# Nanobody mutations at the surface of a Cytophagales endonuclease domain

The binder, a 120-residue nanobody, covered a surface of helices, strands and loops on an endonuclease domain-containing protein from Cytophagales. All structures and effects were obtained by computation, not by experiment.

Target sequence: MPRHPYYAWLKPYARRLRNHSTPGEIRLWCEVLRARKFYGYQFNRQLSIGRYIADFACRKLSLVVELDGKSHQYKVEEDRIRDEFMQSLGYRVVRIAESEVMNNLDNVIRTLESYLPENKSE

Starting nanobody: EVQLAESGGGLVEPGGSLRLSCAASGRSISDYTMGWGRQAPGKQRELVATINEYGITNYVDSVKGRFTISRDNAKNTVYLQMNSLKPEDTAVYYCNAVFFYSDPDYETSWGQGTQVTVSS

Modelled complex:
């Protein structure tokens, strides 16, 4: 049974974006998120949510994780609009600098742990 | 399609409490992310609390520790317990339901709203 036409059209585009992952995206995925490594939660990378593509998302946690590059000065309003959209669907959005993933991964992990349900975060 | 009917709004003094209810019909809410949004005069609607189908809750900072969202799937109902109310909480409160299809598709529904007024 085919998926919604909008989703089917976007699926090849989303796969192409996965092939252009940054070193931080690859590190976070491979070392922390993939294969239920993060407390048993299923994360998806490059997940299409409406007109946006999330770097990583976990539906069960209602959590979107975005890795940001160096030059965000001119994208603050675009990021706000994107975050408000995700939040309108119940997602929490956590933005993490690429450099933090590469240089301070333990701190990134602690940040992500703060979004776990209280029983799991204890 | 899911229909949402809010109740429990009213006038309350600062520091007081209200419990909002959202009765859903047409579909079971067991697979929905449910939430409460609010719209103060002259402002855009903002989502203040959500609870997903697994019971995971999220709150905006301004209501953390004061508001509690809960769901009772057997009664097809969602609640918002609002404690320590402030004049800033004055708004029309709307129930929200989001259903996620197989990615990336979703569907949202909003209720008609219930007025909450916190008068100083």
């Amino acid at each position: 049974m085919p998926r919604h036409p909008y989703y089917a059209w976007l699926k090849p585009y989303a796969r192409r974006l996965r092939n252009h992952s940054t070193p931080g995206e690859i590190r976070l995925w491979c070392e922390v998120l993939r294969a239920r490594k993060f407390y048993g939660y299923q994360f998806n990378r490059q997940l299409s949510i409406g007109r946006y593509i999330a770097d990583f998302a976990c539906r069960k946690l209602s959590l979107v994780v975005e890795l940001d590059g160096k030059s965000h000065q001119y994208k603050v309003e675009e990021d706000r609009i994107r975050d408000e959209f995700m939040q309108s669907l119940g997602y929490r959005v956590v933005r993490i600098a690429e450099s933090e993933v590469m240089n301070n991964l333990d701190n990134v992990i602690r940040t992500l742990e703060s979004y776990l349900p209280e029983n799991k975060s204890e | 399609e899911v229909q949402l009917a809010e109740s429990g709004g009213g006038l309350v003094e600062p520091g007081g409490s209200l419990r909002l209810s959202c009765a859903a019909s047409g579909r079971s809410i067991s697979d929905y992310t449910m939430g409460w949004g609010r719209q103060a005069p002259g402002k855009q609607r903002e989502l203040v609390a959500t609870i997903n189908e697994y019971g995971i809750t999220n709150y905006v900072d301004s209501v953390k520790g004061r508001f509690t969202i809960s769901r009772d799937n057997a009664k097809n109902t969602v609640y918002l317990q609002m404690n320590s109310l402030k004049p800033e909480d004055t708004a029309v409160y709307y129930c929200n339901a989001v259903f996620f299809y197989s990615d990336p598709d979703y569907e949202t529904s909003w209720g008609q709203g219930t007025q909450v007024t916190v008068s100083s």

Residues were numbered sequentially along each chain, not by an antibody scheme. In the starting model, the binder's CDR2 lay against target Arg59, Lys60, Ser62 and Arg92, while CDR3 covered target Leu89 and Tyr91 and reached toward the target's N-terminus. Each trial mutated the parent sequence, meaning the best nanobody up to that point.

## 1. N52Q and D105L

Asn52 in CDR2 hydrogen-bonded to target Ser62 and the backbone of target Lys60, and Asp105 in CDR3 rested on target His4. When N52Q and D105L were introduced, predicted binding was greatly weakened, and the parent sequence was kept.

The variant could not be placed reliably on the target. The longer glutamine may have overshot the asparagine's partners, although replacing a charge with leucine at 105 could also have contributed.

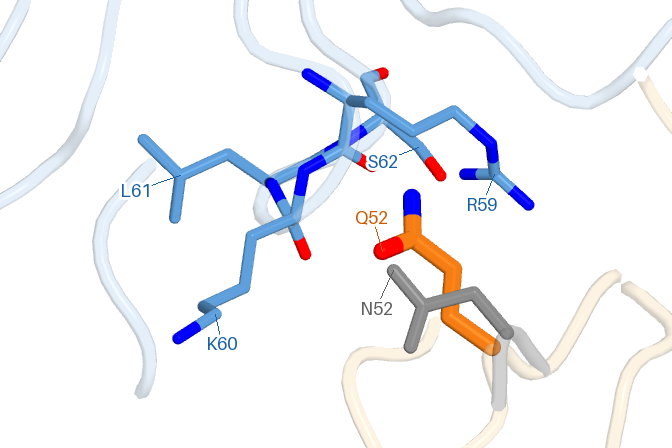
N52Q laid onto the parent's pose beside target Lys60 and Ser62, with the old side chain gray, the new one orange and target residues blue. Here and below, any dashes link polar atoms that lie close in one sampled model; the text goes by what most predictions agree on, which may be fewer bonds.

## 2. P104A

Pro104 in CDR3 lay against target Tyr6, Tyr7 and Ser48 and shared a backbone hydrogen bond with target Gly50. The P104A mutant was classified as affinity-enhancing in the prediction and became the parent sequence.

Ala104 packed against target Ser48 and formed a backbone hydrogen bond with it. Removing the proline ring frees an amide NH and loosens the backbone, which probably let the loop settle more comfortably beside this strand.

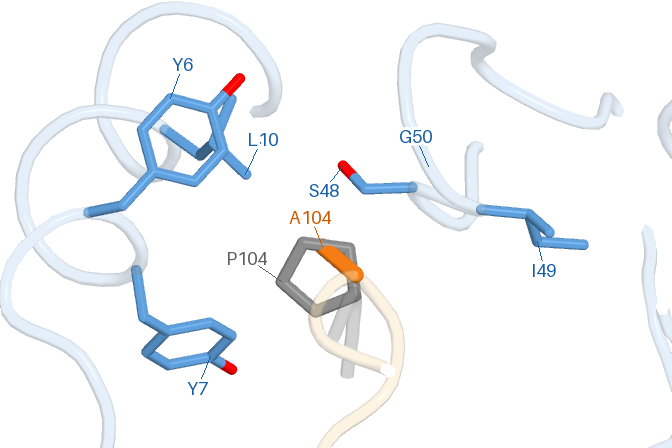
P104A near target Tyr6, Tyr7, Ser48 and Gly50.

## 3. Y54L and F100W

Tyr54 in CDR2 leaned on target Lys60, and Phe100 in CDR3 contacted target Arg59, Leu89 and Tyr91. Y54L and F100W were assessed together, and the computed verdict was a gain. Both were carried forward.

Each new side chain kept its predecessor's partners. Binder Glu53 added a salt bridge to target Lys60, binder Asn58 bonded to the backbone of target Tyr91, and binder Leu47 met target Ser88, while binder Tyr106 left target Phe85. The larger indole may have covered the patch of arginine, leucine and tyrosine more fully, but neither mutation was tested alone.

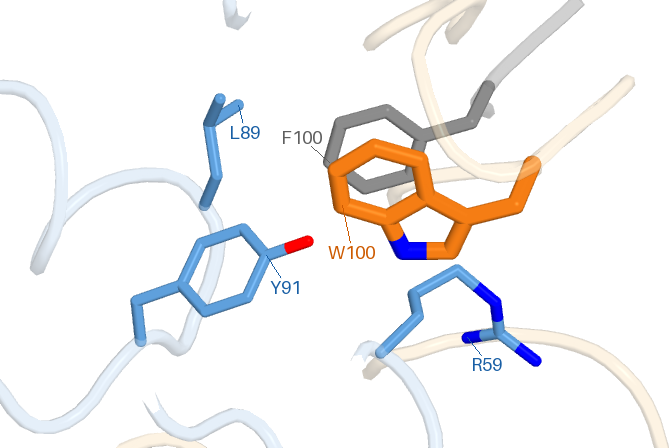
F100W among target Arg59, Leu89 and Tyr91.

## 4. V98I and T108R

In CDR3, Val98 packed against target Leu89, which Thr108 only grazed. V98I and T108R together strengthened the modelled interaction, and both entered the parent sequence.

Ile98 stayed on target Leu89, offering it one more carbon. Arg108 lay against target Ser88 and hydrogen-bonded to both its side chain and its backbone. Arginine's reach and multiple donors plausibly suited this polar site near a helix end.

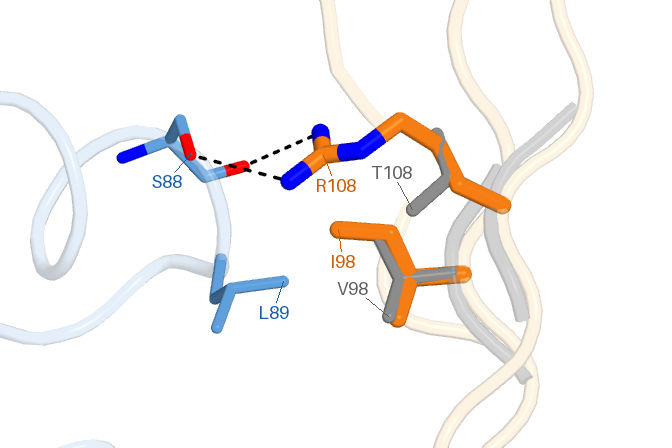
V98I and T108R beside target Ser88 and Leu89.

## 5. D103K

Asp103 in CDR3 was by now hydrogen-bonded to target Asn44. With D103K, predicted binding fell sharply, and the mutation was dropped.

No dependable pose emerged. Lysine replaced a short hydrogen-bond acceptor with a long, positively charged donor, which was probably a poor match for target Asn44 and nearby Arg59.

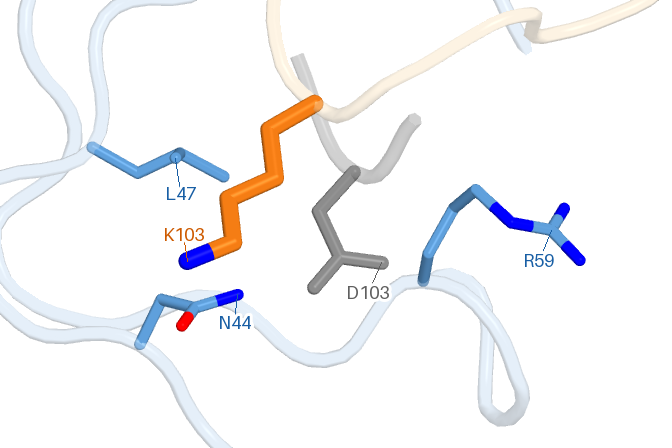
D103K laid onto the parent's pose near target Asn44, Leu47 and Arg59.

## 6. N96F and Y101P

Both positions lay in CDR3, where Asn96 brushed target Ser88 and Tyr101 had no persistent contact. The variant carrying N96F and Y101P was predicted to bind better than the parent sequence and replaced it.

Phe96 still only brushed target Ser88, and Pro101 made no lasting contact. Binder Tyr59 gained a backbone hydrogen bond to target Gln87, while binder Arg108 lost its packing against target Ser88. The mutated residues' contacts did not explain the gain, though a change in loop shape or stiffness was possible.

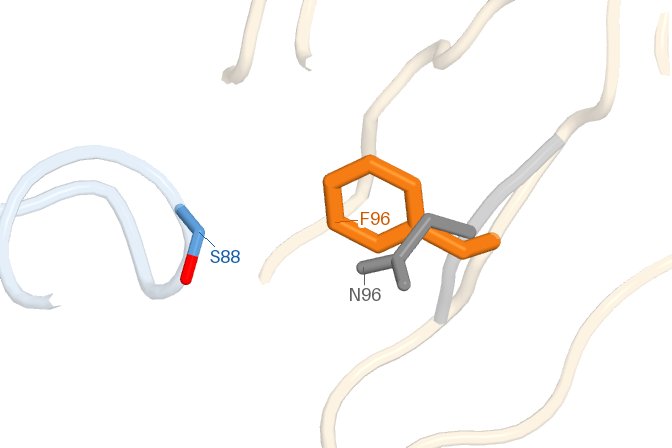
N96F beside target Ser88.

## 7. I56F

Ile56 in CDR2 nestled against target Leu61, Arg92 and Pro117. The I56F mutant was classed as strongly affinity-reducing in the model and was discarded.

Phe56 retained only target Arg92. Binder Thr50 moved from target Gly90 to target Gln87 and Ser88, and binder Asn52 lost its bond to the backbone of target Lys60. The aromatic ring was probably too bulky for the space isoleucine had filled and displaced the loop.

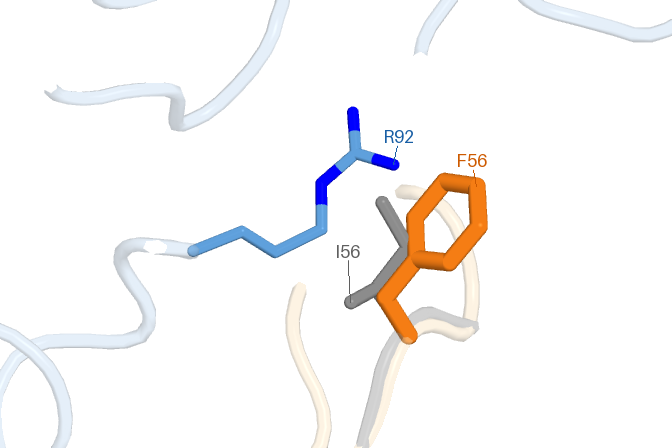
I56F beside target Arg92, with the old binder laid onto the new pose.

## 8. N52T and T57P

In CDR2, Asn52 held its hydrogen bonds to target Lys60 and Ser62, while Thr57 lightly touched target Arg92. The computed verdict on N52T with T57P was a large loss, and neither was retained.

Thr52 merely skimmed target Ser62 and Gly90, and Pro57 had no stable contact. Binder Thr33 gained a hydrogen bond to target Arg59, but binder Glu53, Ile56 and Asn58 lost contacts with target Lys60, Leu61 and Tyr91, respectively. Threonine was probably unable to reproduce the amide's bonding geometry, and proline may separately have distorted the backbone.

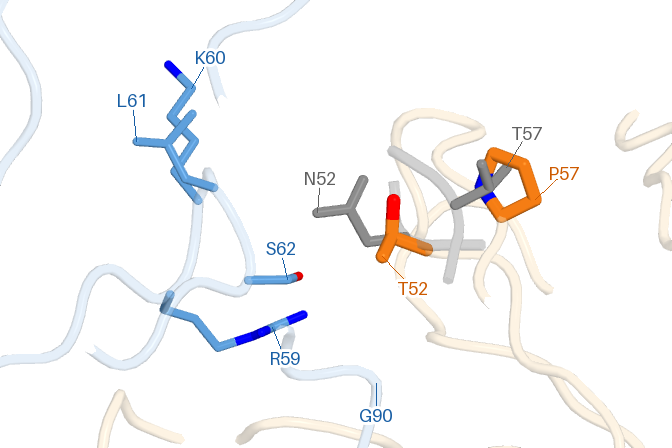
N52T and T57P near target Lys60, Ser62 and Gly90.

## 9. T50R and D103S

Thr50 in CDR2 sat against target Gly90, and Asp103 bonded to target Asn44. Combining T50R with D103S severely weakened the predicted interaction, so the parent sequence stood.

The model gave no trustworthy placement. Arginine may have been too large for the close approach to glycine, and serine too short to replace the carboxylate. Their effects could not be separated.

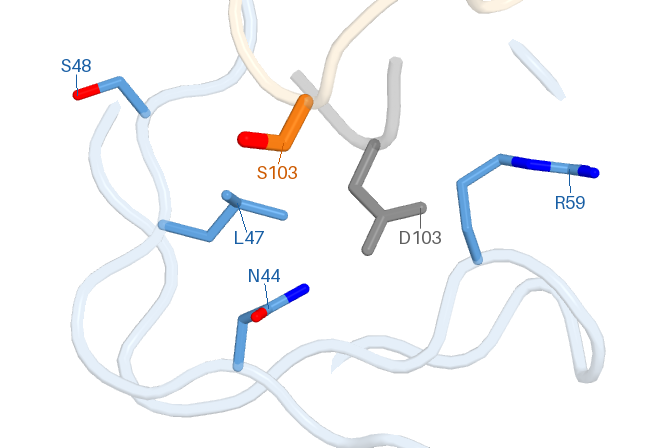
D103S laid onto the parent's pose near target Asn44, Leu47, Ser48 and Arg59.

## 10. W100F and R108T

Trp100 covered target Arg59, Leu89 and Tyr91, and Arg108 hydrogen-bonded to target Ser88. When W100F and R108T restored the starting residues, modelled binding was much weaker, and the variant was set aside.

The binder shifted, leaving neither Phe100 nor Thr108 in steady contact. Binder Leu47 also lost target Ser88, and binder Ile56 lost target Arg92. Shrinking both CDR3 side chains at once apparently left this version of the loop poorly anchored.

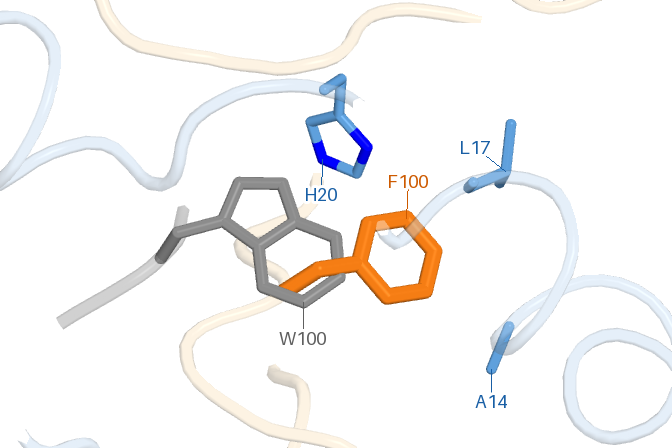
W100F near target Ala14, Leu17 and His20, with the old binder laid onto the new pose.

## 11. I98T and D103E

Ile98 rested on target Leu89, and Asp103 bonded to target Asn44. The variant with I98T and D103E showed a large predicted loss relative to the parent sequence and was not kept.

Glu103 preserved the hydrogen bond and added packing against target Leu47. Thr98, however, no longer held target Leu89, and binder Arg108 lost its bond to the side chain of target Ser88. A small polar residue facing leucine was the likelier cause, although a cost from glutamate was not excluded.

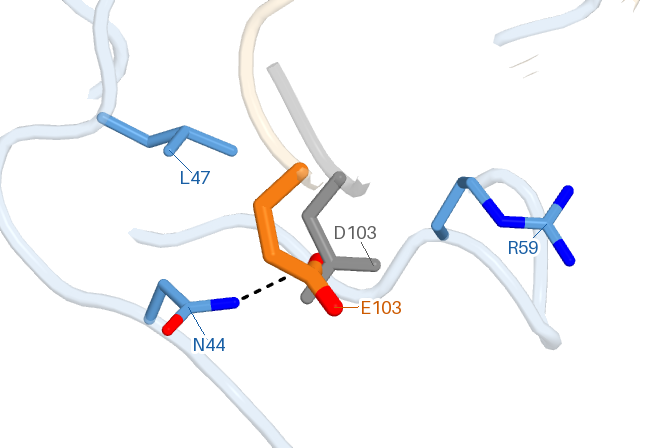
D103E near target Asn44, Leu47 and Arg59.

## 12. I98V

I98V removed a single carbon from the side chain lying on target Leu89. The mutant was classified as affinity-reducing by computation, and isoleucine was retained.

Val98 still reached target Leu89, but the backbone bond from binder Tyr59 to target Gln87 disappeared. This single mutation isolated a preference for isoleucine, probably because it filled the hydrophobic contact better, and suggested that V98I had contributed in trial 4.

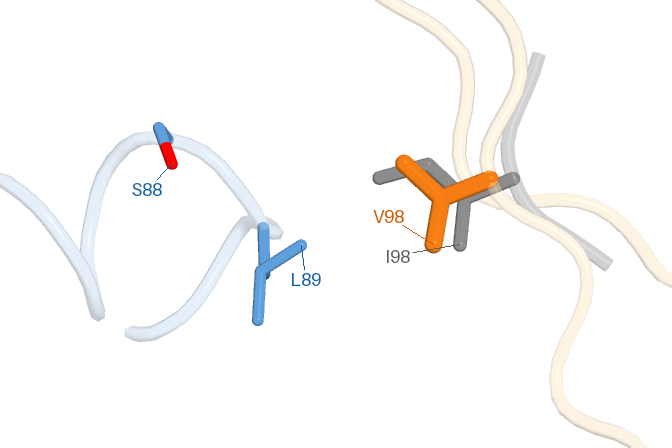
I98V beside target Ser88 and Leu89.

## 13. I98V and A104P

Ile98 contacted target Leu89, while Ala104 now touched target Leu47 and Ser48 only lightly. For I98V with A104P, the predicted verdict was a large loss, and the parent sequence was unchanged.

Val98 kept its partner, Pro104 packed against target Leu47 and Ser48, and binder Arg108 regained packing on target Ser88. Yet binder Ile56, Asn58 and Tyr59 lost contacts with target Arg92, Tyr91 and Gln87, respectively. The loss exceeded that of I98V alone, so proline again appeared unfavorable, perhaps because its rigid backbone shifted the rest of the interface.

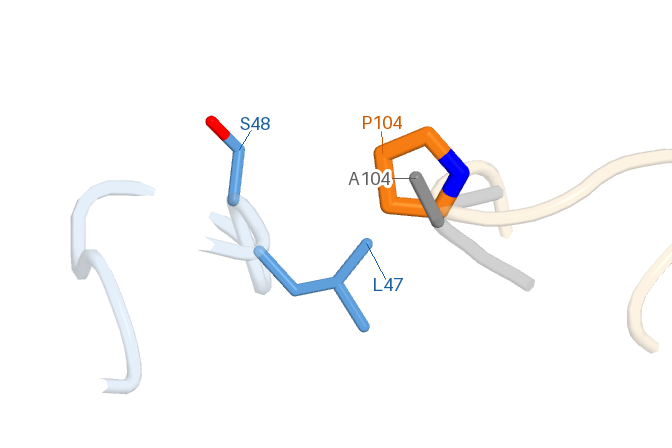
A104P beside target Leu47 and Ser48.

## 14. W100F and R108I

Trp100 spanned target Arg59, Leu89 and Tyr91, beside the bonds from Arg108 to target Ser88. W100F with R108I weakened the modelled interaction and was not adopted.

Phe100 held only target Arg59. Ile108, whose side chain cannot hydrogen-bond, just grazed target Leu89. The loss was milder than with threonine at 108 in trial 10, but again probably reflected reduced coverage together with the missing polar bonds.

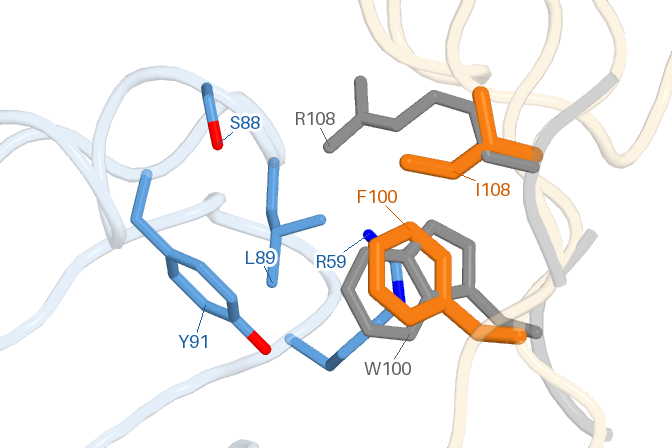
W100F and R108I near target Arg59, Ser88, Leu89 and Tyr91.

## 15. F96N and R108T

Phe96 made slight contact with target Ser88, to which Arg108 was hydrogen-bonded. When F96N and R108T were introduced, predicted binding was weakened, and the parent sequence was kept.

Asn96 touched target Ser88 just as lightly, and Thr108 only skimmed target Leu89. Binder Ile56 lost target Arg92, and binder Tyr59 lost target Gln87. Threonine's inability to reach the serine offered the simplest explanation, though F96N may have contributed.

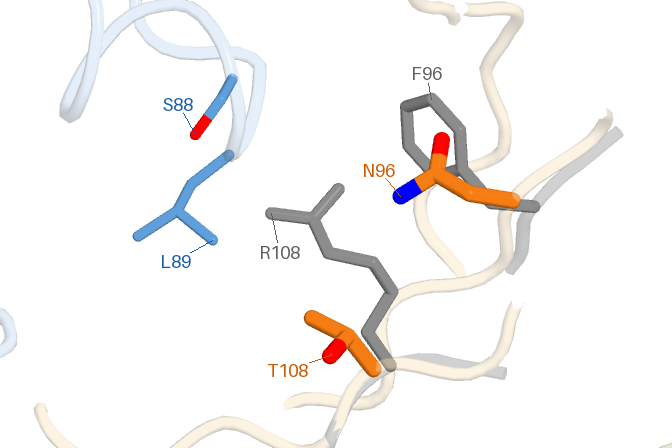
F96N and R108T near target Ser88 and Leu89.

## The final design and the target's preferences

The best design was the variant from trial 6, carrying Y54L, N96F, V98I, F100W, Y101P, P104A and T108R. Its interface was modelled with confidence, and its predicted binding was far better than that of the starting nanobody.

Final nanobody: EVQLAESGGGLVEPGGSLRLSCAASGRSISDYTMGWGRQAPGKQRELVATINELGITNYVDSVKGRFTISRDNAKNTVYLQMNSLKPEDTAVYYCFAIFWPSDADYERSWGQGTQVTVSS

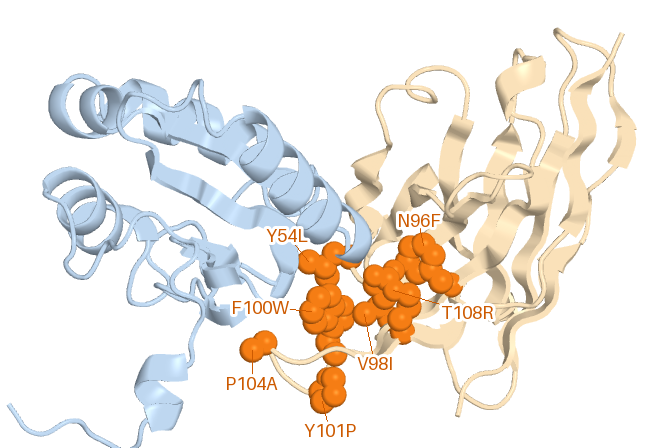
The whole final complex, with the target pale blue, the binder pale orange and side chains that differ from the start as orange spheres.

In CDR3, the predictions favored isoleucine at 98 against target Leu89, tryptophan at 100 across target Arg59, Leu89 and Tyr91, and arginine at 108 bonding to target Ser88. They also favored aspartate at 103 facing target Asn44, and alanine at 104. In CDR2, they favored a branched aliphatic residue at 56 among target Leu61, Arg92 and Pro117, asparagine at 52 for target Lys60 and Ser62, and a small residue at 50 over target Gly90. Binder Glu53, never varied, paired with target Arg59 and Lys60.

Single mutations argued against phenylalanine at 56, valine at 98, lysine at 103 and proline at 104. Evidence from paired mutations, which was less direct, argued against enlarging position 50, replacing Asn52, making position 98 polar, or shrinking positions 100 and 108.